Designing a minibinder for ribosomal protein S9

The target is the 30S ribosomal protein S9 of Tremblaya princeps.

Target sequence: MIGWRYGTGRRKRSVARVFLKAATCTAVIVNGMPLGLYFRTAAHAAHAVAPLHAAAVHAVVKANVQGGGVGGQAGAVRLGISRALACLYPGMRRTLASARLLTRDPREVERKKPGLRKARRRRQFSKR

Starting binder: QKIYGFEFKTVKLKSFSKKYQKQIKKILKDFKKDFKNKKSFAISVYFPDTNKYYYLKFSKSDLQ

Backbone model:
Amino acid sequence: MIGWRYGTGRRKRSVARVFLKAATCTAVIVNGMPLGLYFRTAAHAAHAVAPLHAAAVHAVVKANVQGGGVGGQAGAVRLGISRALACLYPGMRRTLASARLLTRDPREVERKKPGLRKARRRRQFSKR
Amino acid sequence: QKIYGFEFKTVKLKSFSKKYQKQIKKILKDFKKDFKNKKSFAISVYFPDTNKYYYLKFSKSDLQ
């Protein structure tokens, strides 16, 4: 579809598929429902759409999200929106990155040690 | 980042200024397939003047 950009996001067990198009005004649905109705709290809804406001753009956003809890889903949608925006506006990538909107989990990135648990804590010994 | 609010009440298209109604109508066509066979459909629309998202409920007559 011309003008639409696609982004995926993952957070915990949640996966989001986001379709985004530049528009005259911002409109959002998640799983066929209004943003706030789906997420039920302003905090989750605001978290999900933060990239749109960080980029200061208007867009039509359609997100399909599944898995995990509501918090993870809001983060997944957020990342999907950020990635779709970066595709639509490549110059916006720096702005989105500086606001930490292009990383799966800012805390995971700050820890830097995806193998920290691989400190090999001698992983649960499961042999018999 | 900017703080914005959410209005959890449903509004109709005519609740907005005529200028903004025109801008909204341009994007309602993007939801035509999501409408399917429903009599009405609801979306979240951001209104910069109030810095809030509203639930806009619209019908097929609003697509004209």

All structures and outcomes described here are computed predictions that no experiment has verified.

Problem. The binder's Asp30 forms a salt bridge with target Lys21, rests against Trp4 and has a backbone hydrogen bond with Lys62, while its Ile43 touches target Ile29. What is the expected binding outcome of D30I + I43Y?

Solution. Probably greatly diminished binding. No reliable bound arrangement emerges, so contacts cannot tell us which substitution matters. The starting binder remains the template, the best design so far, on which each candidate is built.

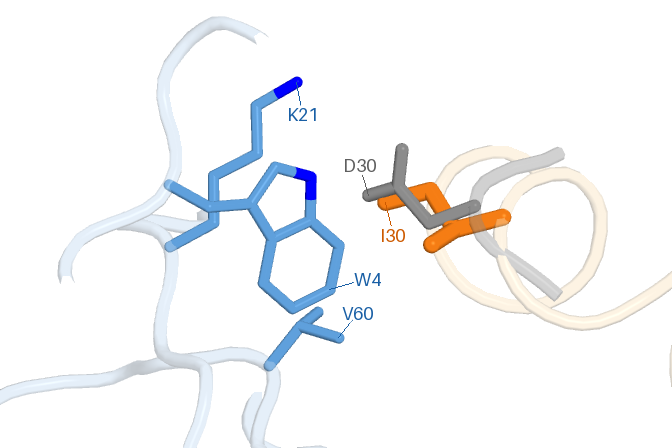
D30I beside target Trp4, Lys21 and Val60, with the old side chain gray, the new one orange and target residues blue. In every panel, a dashed line is a polar contact in that particular model; a bond that most other predictions lack is treated as absent in the text.

Problem. The binder's Asp34 pairs its charge with target Lys62. Its Tyr46 joins target Thr26 through backbone hydrogen bonding and lies against Thr26, His53 and His58. With D34W + Y46S, is the binder expected to become less sticky?

Solution. Yes, it is predicted to be much less sticky. Trp34 touches the lysine without a salt bridge, and Ser46 keeps only the backbone bond. Either loss could be costly.

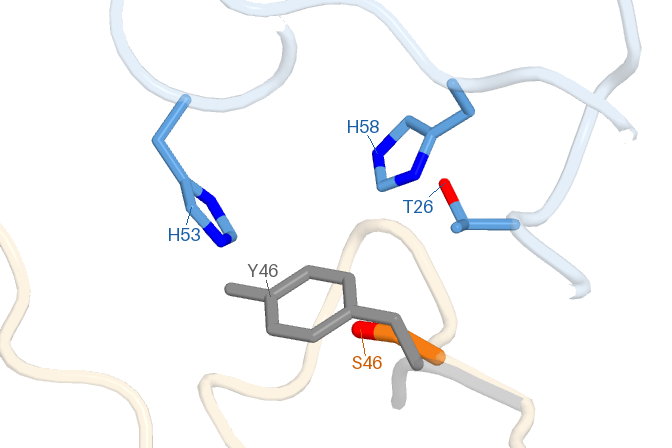
Y46S with target Thr26, His53 and His58.

Problem. Take the binder's salt-bridging Asp34 again, with Pro48, a loop residue that grazes target His58. Is D34L + P48Y enhancing, neutral or detrimental for predicted affinity?

Solution. Strongly detrimental, by prediction. The complex cannot be modelled with confidence. Leucine has no charge to offer the lysine, and replacing proline may loosen the loop, but both explanations are conjecture.

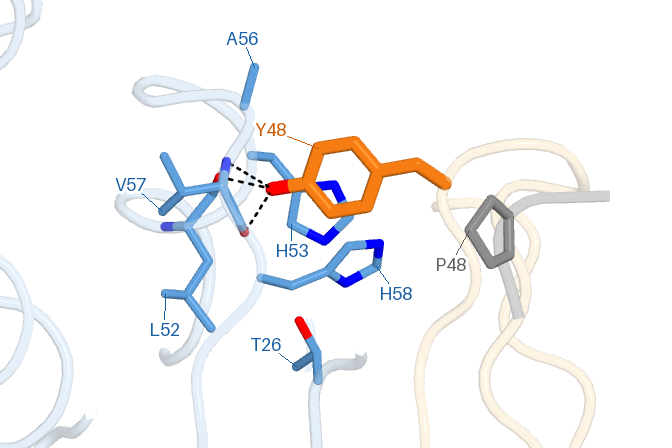
P48Y near target Thr26, His53 and His58.

Problem. In the binder's helix, Tyr20 touches target Cys25, and Phe31 covers target Ala27, Ile29, Val60 and Lys62. Would Y20I + F31M be expected to bind less well than the template?

Solution. Yes, weaker binding is predicted. Ile20 finds no lasting contact, and Met31 reaches only Ile29 and Lys62. A flexible chain may cover this largely nonpolar patch less well than a ring, though the loss at position 20 could contribute.

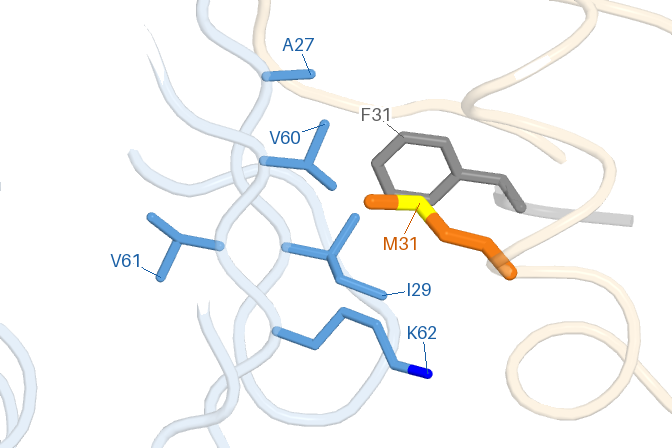
F31M with target Ala27, Ile29, Val60 and Lys62.

Problem. The binder's Gln23 meets target Thr24 through packing and a backbone hydrogen bond, and Phe31 occupies the patch just described. Does Q23L + F31Y outperform the template in predicted binding?

Solution. No, they are predicted to perform alike, and the template stays. Leu23 keeps its hold on Thr24 and adds Cys25. Tyr31 preserves the ring's contacts and hydrogen-bonds to the backbone of target Ala27. Either aromatic ring appears to suit the site, with no evident net gain from the extra bond.

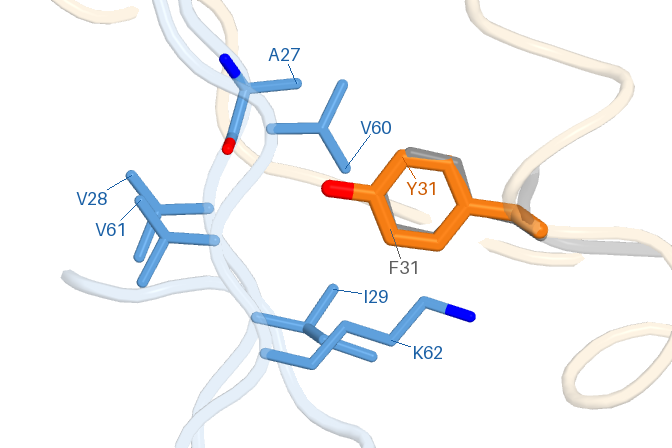
F31Y with target Ala27, Ile29, Val60 and Lys62.

Problem. The binder's Ile27 sits against target Cys25 and Val60, a helical turn from Asp30 and its salt bridge to target Lys21. What binding outcome should we expect of I27V + D30Q?

Solution. Probably unchanged binding, so neither is adopted. Val27 reaches the same partners. Gln30 hydrogen-bonds to Lys21, trades Trp4 for Val60 and retains the backbone bond with Lys62. A negative charge therefore seems dispensable at position 30.

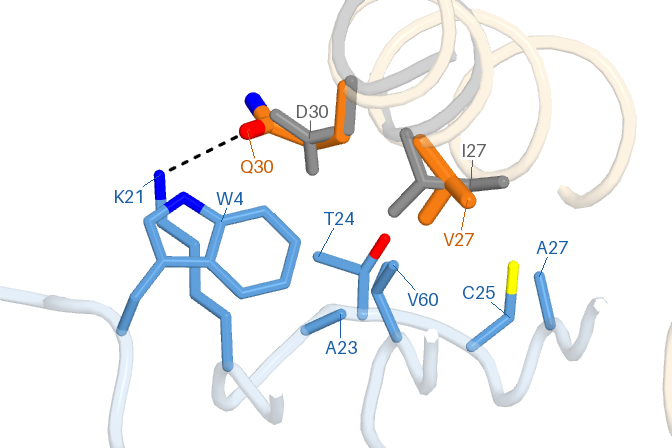
I27V + D30Q with target Trp4, Lys21, Cys25 and Val60.

Problem. The binder's Lys26 only brushes target Thr24, while Asp34 is paired with target Lys62. Is K26E + D34E expected to make the binder less sticky?

Solution. No, it is predicted to become stickier, and this candidate is the new template. Glu26 stays peripheral. Glu34 keeps the salt bridge and also reaches target Ile29, plausibly thanks to its extra methylene. However, the charge reversal at position 26 might also help beside this basic target.

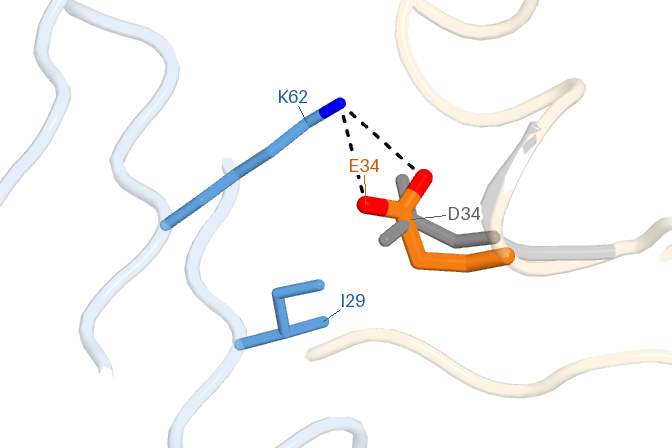
D34E with target Ile29 and Lys62.

Problem. The binder's neighbors Asp30 and Phe31 together span target Trp4, Lys21, Ala27, Ile29, Val60 and Lys62. How would you classify the effect of D30N + F31L on modelled affinity: enhancing, neutral or detrimental?

Solution. The computed effect is severely detrimental. Asn30 has only a hydrogen bond to Lys21, and Leu31 touches only Val60. Farther along the helix, Tyr20 and Gln23 also lose interactions. Since a neutral amide was tolerated at position 30, the missing ring is the likelier cause, although asparagine is shorter than glutamine.

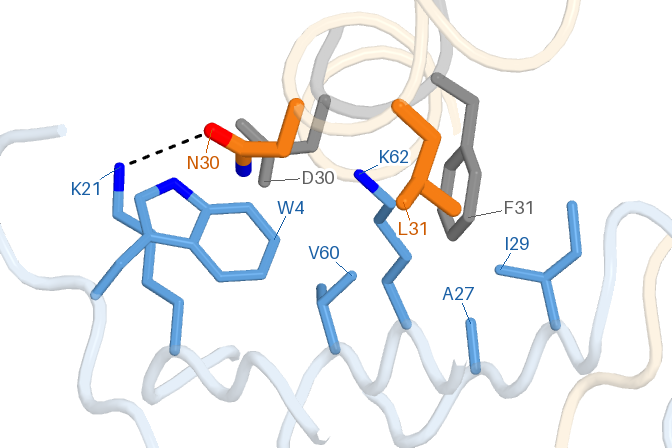
D30N + F31L with target Trp4, Lys21, Ala27, Ile29, Val60 and Lys62.

Problem. The binder's loop residue Phe6 lies on target Leu35, Ala42, Ala45 and Ala46, and Tyr46 on target Thr26, His53 and His58. Is weaker binding expected from F6M + Y46L?

Solution. Yes, far weaker binding is predicted. Met6 loses Ala46. Leu46 retains the backbone bond but loses His53, and the binder's Tyr4 also loosens its grip. Like serine, leucine may be a poor stand-in for a ring beside the histidines.

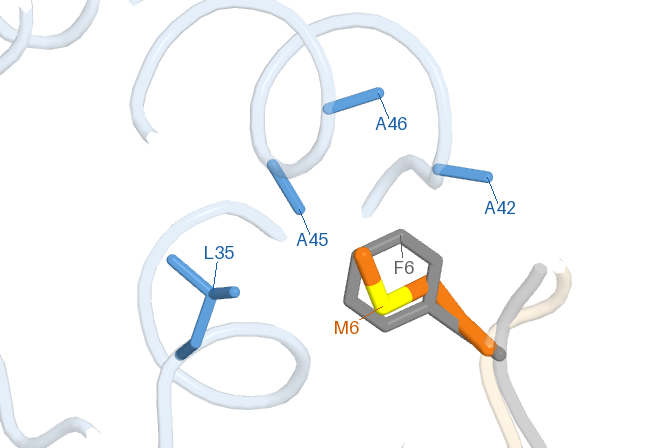
F6M with target Leu35, Ala42, Ala45 and Ala46.

Problem. Now combine the same substitution at Phe6 with one at the binder's Gln23, which adjoins target Thr24. Does F6M + Q23S outperform the template?

Solution. No, their predicted binding is similar, and the template is kept. Met6 again misses Ala46, while Ser23 preserves the packing and the backbone bond. Methionine thus seems acceptable, which points to Y46L as the main liability in the previous candidate.

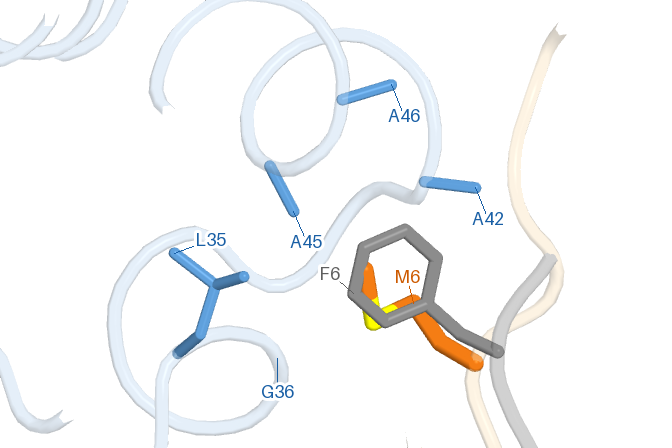
F6M with target Leu35, Gly36, Ala42, Ala45 and Ala46.

Problem. The binder's Ile27 contacts target Cys25 and Val60, and its Phe41 contacts target Ile29 and Gly32. What is the expected outcome of I27W + F41S?

Solution. Probably a large loss of binding. Trp27 exchanges Cys25 for Ala23, Ser41 has no steady partner, and the binder's Gln23 and Asp30 lose their backbone bonds to the target. Tryptophan may push the helix out of place, while serine removes nonpolar cover from Ile29.

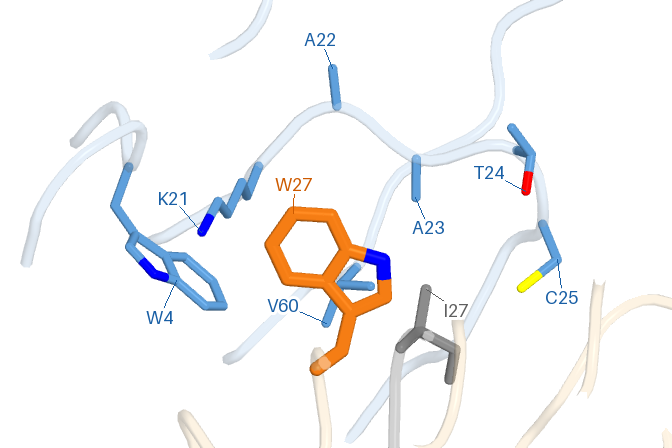
I27W near target Ala23, Cys25 and Val60.

Problem. The binder's Tyr4 touches target Ala46, Val49 and His53 and hydrogen-bonds to the Ala46 backbone. The binder's Ala42 touches target Pro34. With Y4P + A42R, is the binder expected to become less sticky?

Solution. No, the prediction is a stickier binder, and both substitutions enter the template. Pro4 retains just Ala46 and His53, and Arg42 still touches Pro34. The contacts do not explain the gain, though proline might stiffen the loop in a useful shape.

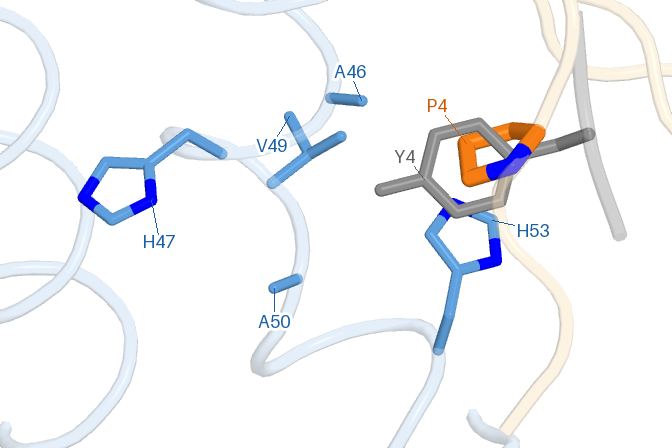
Y4P with target Ala46, Val49 and His53.

Problem. The binder's Phe31 still covers target Ala27, Ile29, Val60 and Lys62, and its new Arg42 rests on target Pro34. Is F31L + R42Q enhancing, neutral or detrimental for computed affinity?

Solution. Predicted to be highly detrimental. Gln42 maintains the Pro34 contact, but Leu31 loses Ala27 and Lys62, and backbone bonds from the helix to the target disappear. This echoes the earlier leucine candidate, suggesting that the ring helps seat the whole helix.

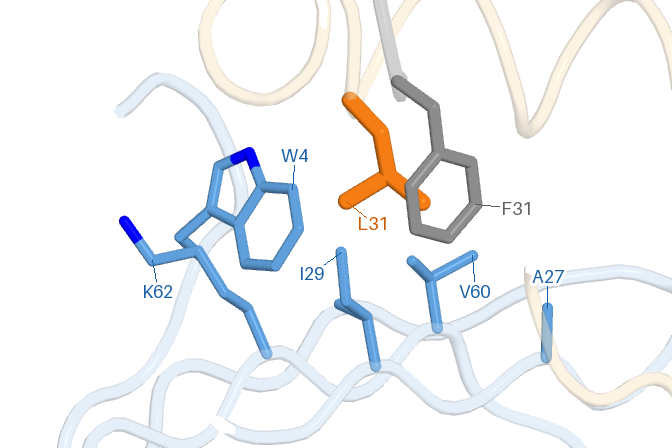
F31L with target Ala27, Ile29, Val60 and Lys62.

Problem. The binder's Ile27 lies against target Cys25 and Val60. Its Tyr55 lies along target Pro34, Gly36 and Leu37, hydrogen-bonding to the Leu37 backbone. Would I27T + Y55N be expected to bind less well than the template?

Solution. No, better binding is predicted, and this becomes the template. Thr27 keeps only Cys25, while the binder's Asp30 now reaches Val60. Asn55 touches Pro34 and Leu37 without the hydrogen bond. A compact residue may let the helix settle, but valine brought no gain, so size alone is an incomplete explanation and Asn55 may contribute.

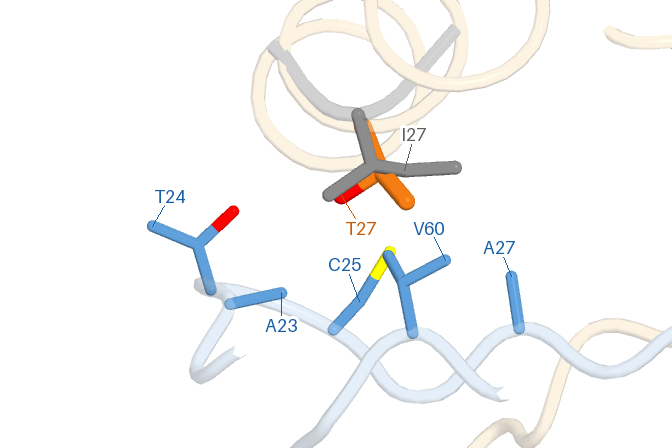
I27T with target Thr24, Cys25 and Val60.

Problem. The binder's Phe8 rests on target Gly36, and its Ile43 on target Ile29. Does F8T + I43Q outperform the template in modelled binding?

Solution. No, it is predicted to underperform by a wide margin. Thr8 makes no persistent contact, Gln43 touches Ala27 instead of Ile29, and the binder's Asp30 loses much of its hold. A polar amide probably suits this nonpolar spot poorly, though losing Phe8 may also matter.

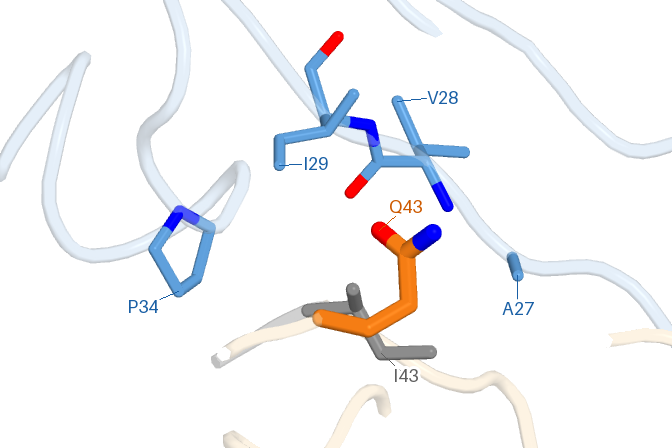
I43Q with target Ala27, Val28, Ile29 and Pro34.

Problem. The binder's Ile3 scarcely reaches target Ala46, while Ile43 sits against target Ile29. What is the expected binding outcome of I3K + I43F?

Solution. Probably sharply diminished binding. Lys3 has no stable partner. Phe43 touches both Ala27 and Ile29, yet the binder's Asp30 parts from target Trp4 and Val60. Tyrosine, glutamine and phenylalanine at position 43 all accompany large predicted losses, hinting that isoleucine's shape matters, although none is tested alone.

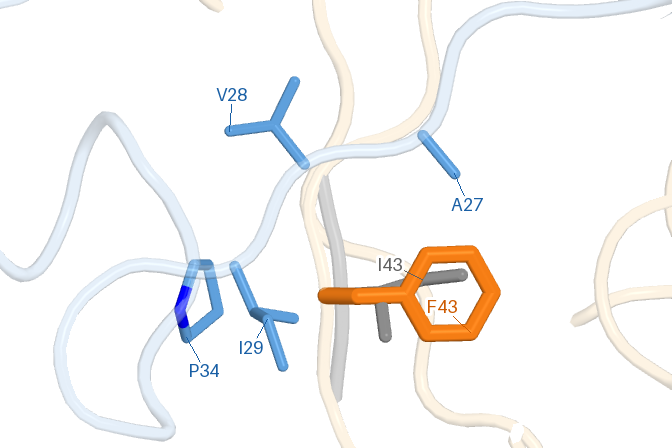
I43F with target Ala27, Val28, Ile29 and Pro34.

The best design carries Y4P + K26E + I27T + D34E + A42R + Y55N. It is predicted to bind far better than the starting binder, with a confidently modelled interface.

Final binder: QKIPGFEFKTVKLKSFSKKYQKQIKETLKDFKKEFKNKKSFRISVYFPDTNKYYNLKFSKSDLQ

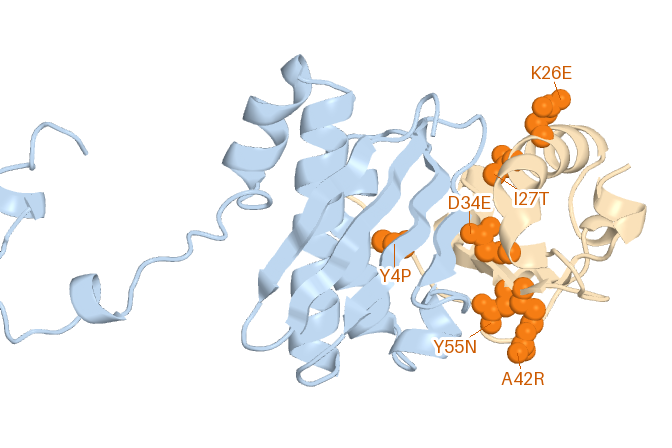
The final complex, with the target pale blue, the binder pale orange and the substituted side chains as orange spheres.

What does this target want? The predictions favor a binder strand paired with target Thr26 and Val28 through the backbones of Tyr46 and Ser44. Around it they favor an aromatic ring at binder position 31 over target Ala27, Ile29 and Val60, tyrosine at 46 beside the target's histidines, and isoleucine at 43 against Ile29. Binder Phe8, Phe41 and Tyr53 supply further packing, though their individual importance is unresolved.

The target's lysines appear to want polar partners: glutamate at binder position 34 for Lys62, and aspartate or glutamine at 30 for Lys21. Position 27 seems best kept compact, position 6 accepts phenylalanine or methionine, and position 23 is permissive. The tyrosines at 4 and 55 appear dispensable.

The predictions argue against losing the ring at 31 or 46, putting hydrophobic residues at 30 or 34, and adding bulk at 27 or 43. Because every substitution comes in a pair, these preferences remain inferences.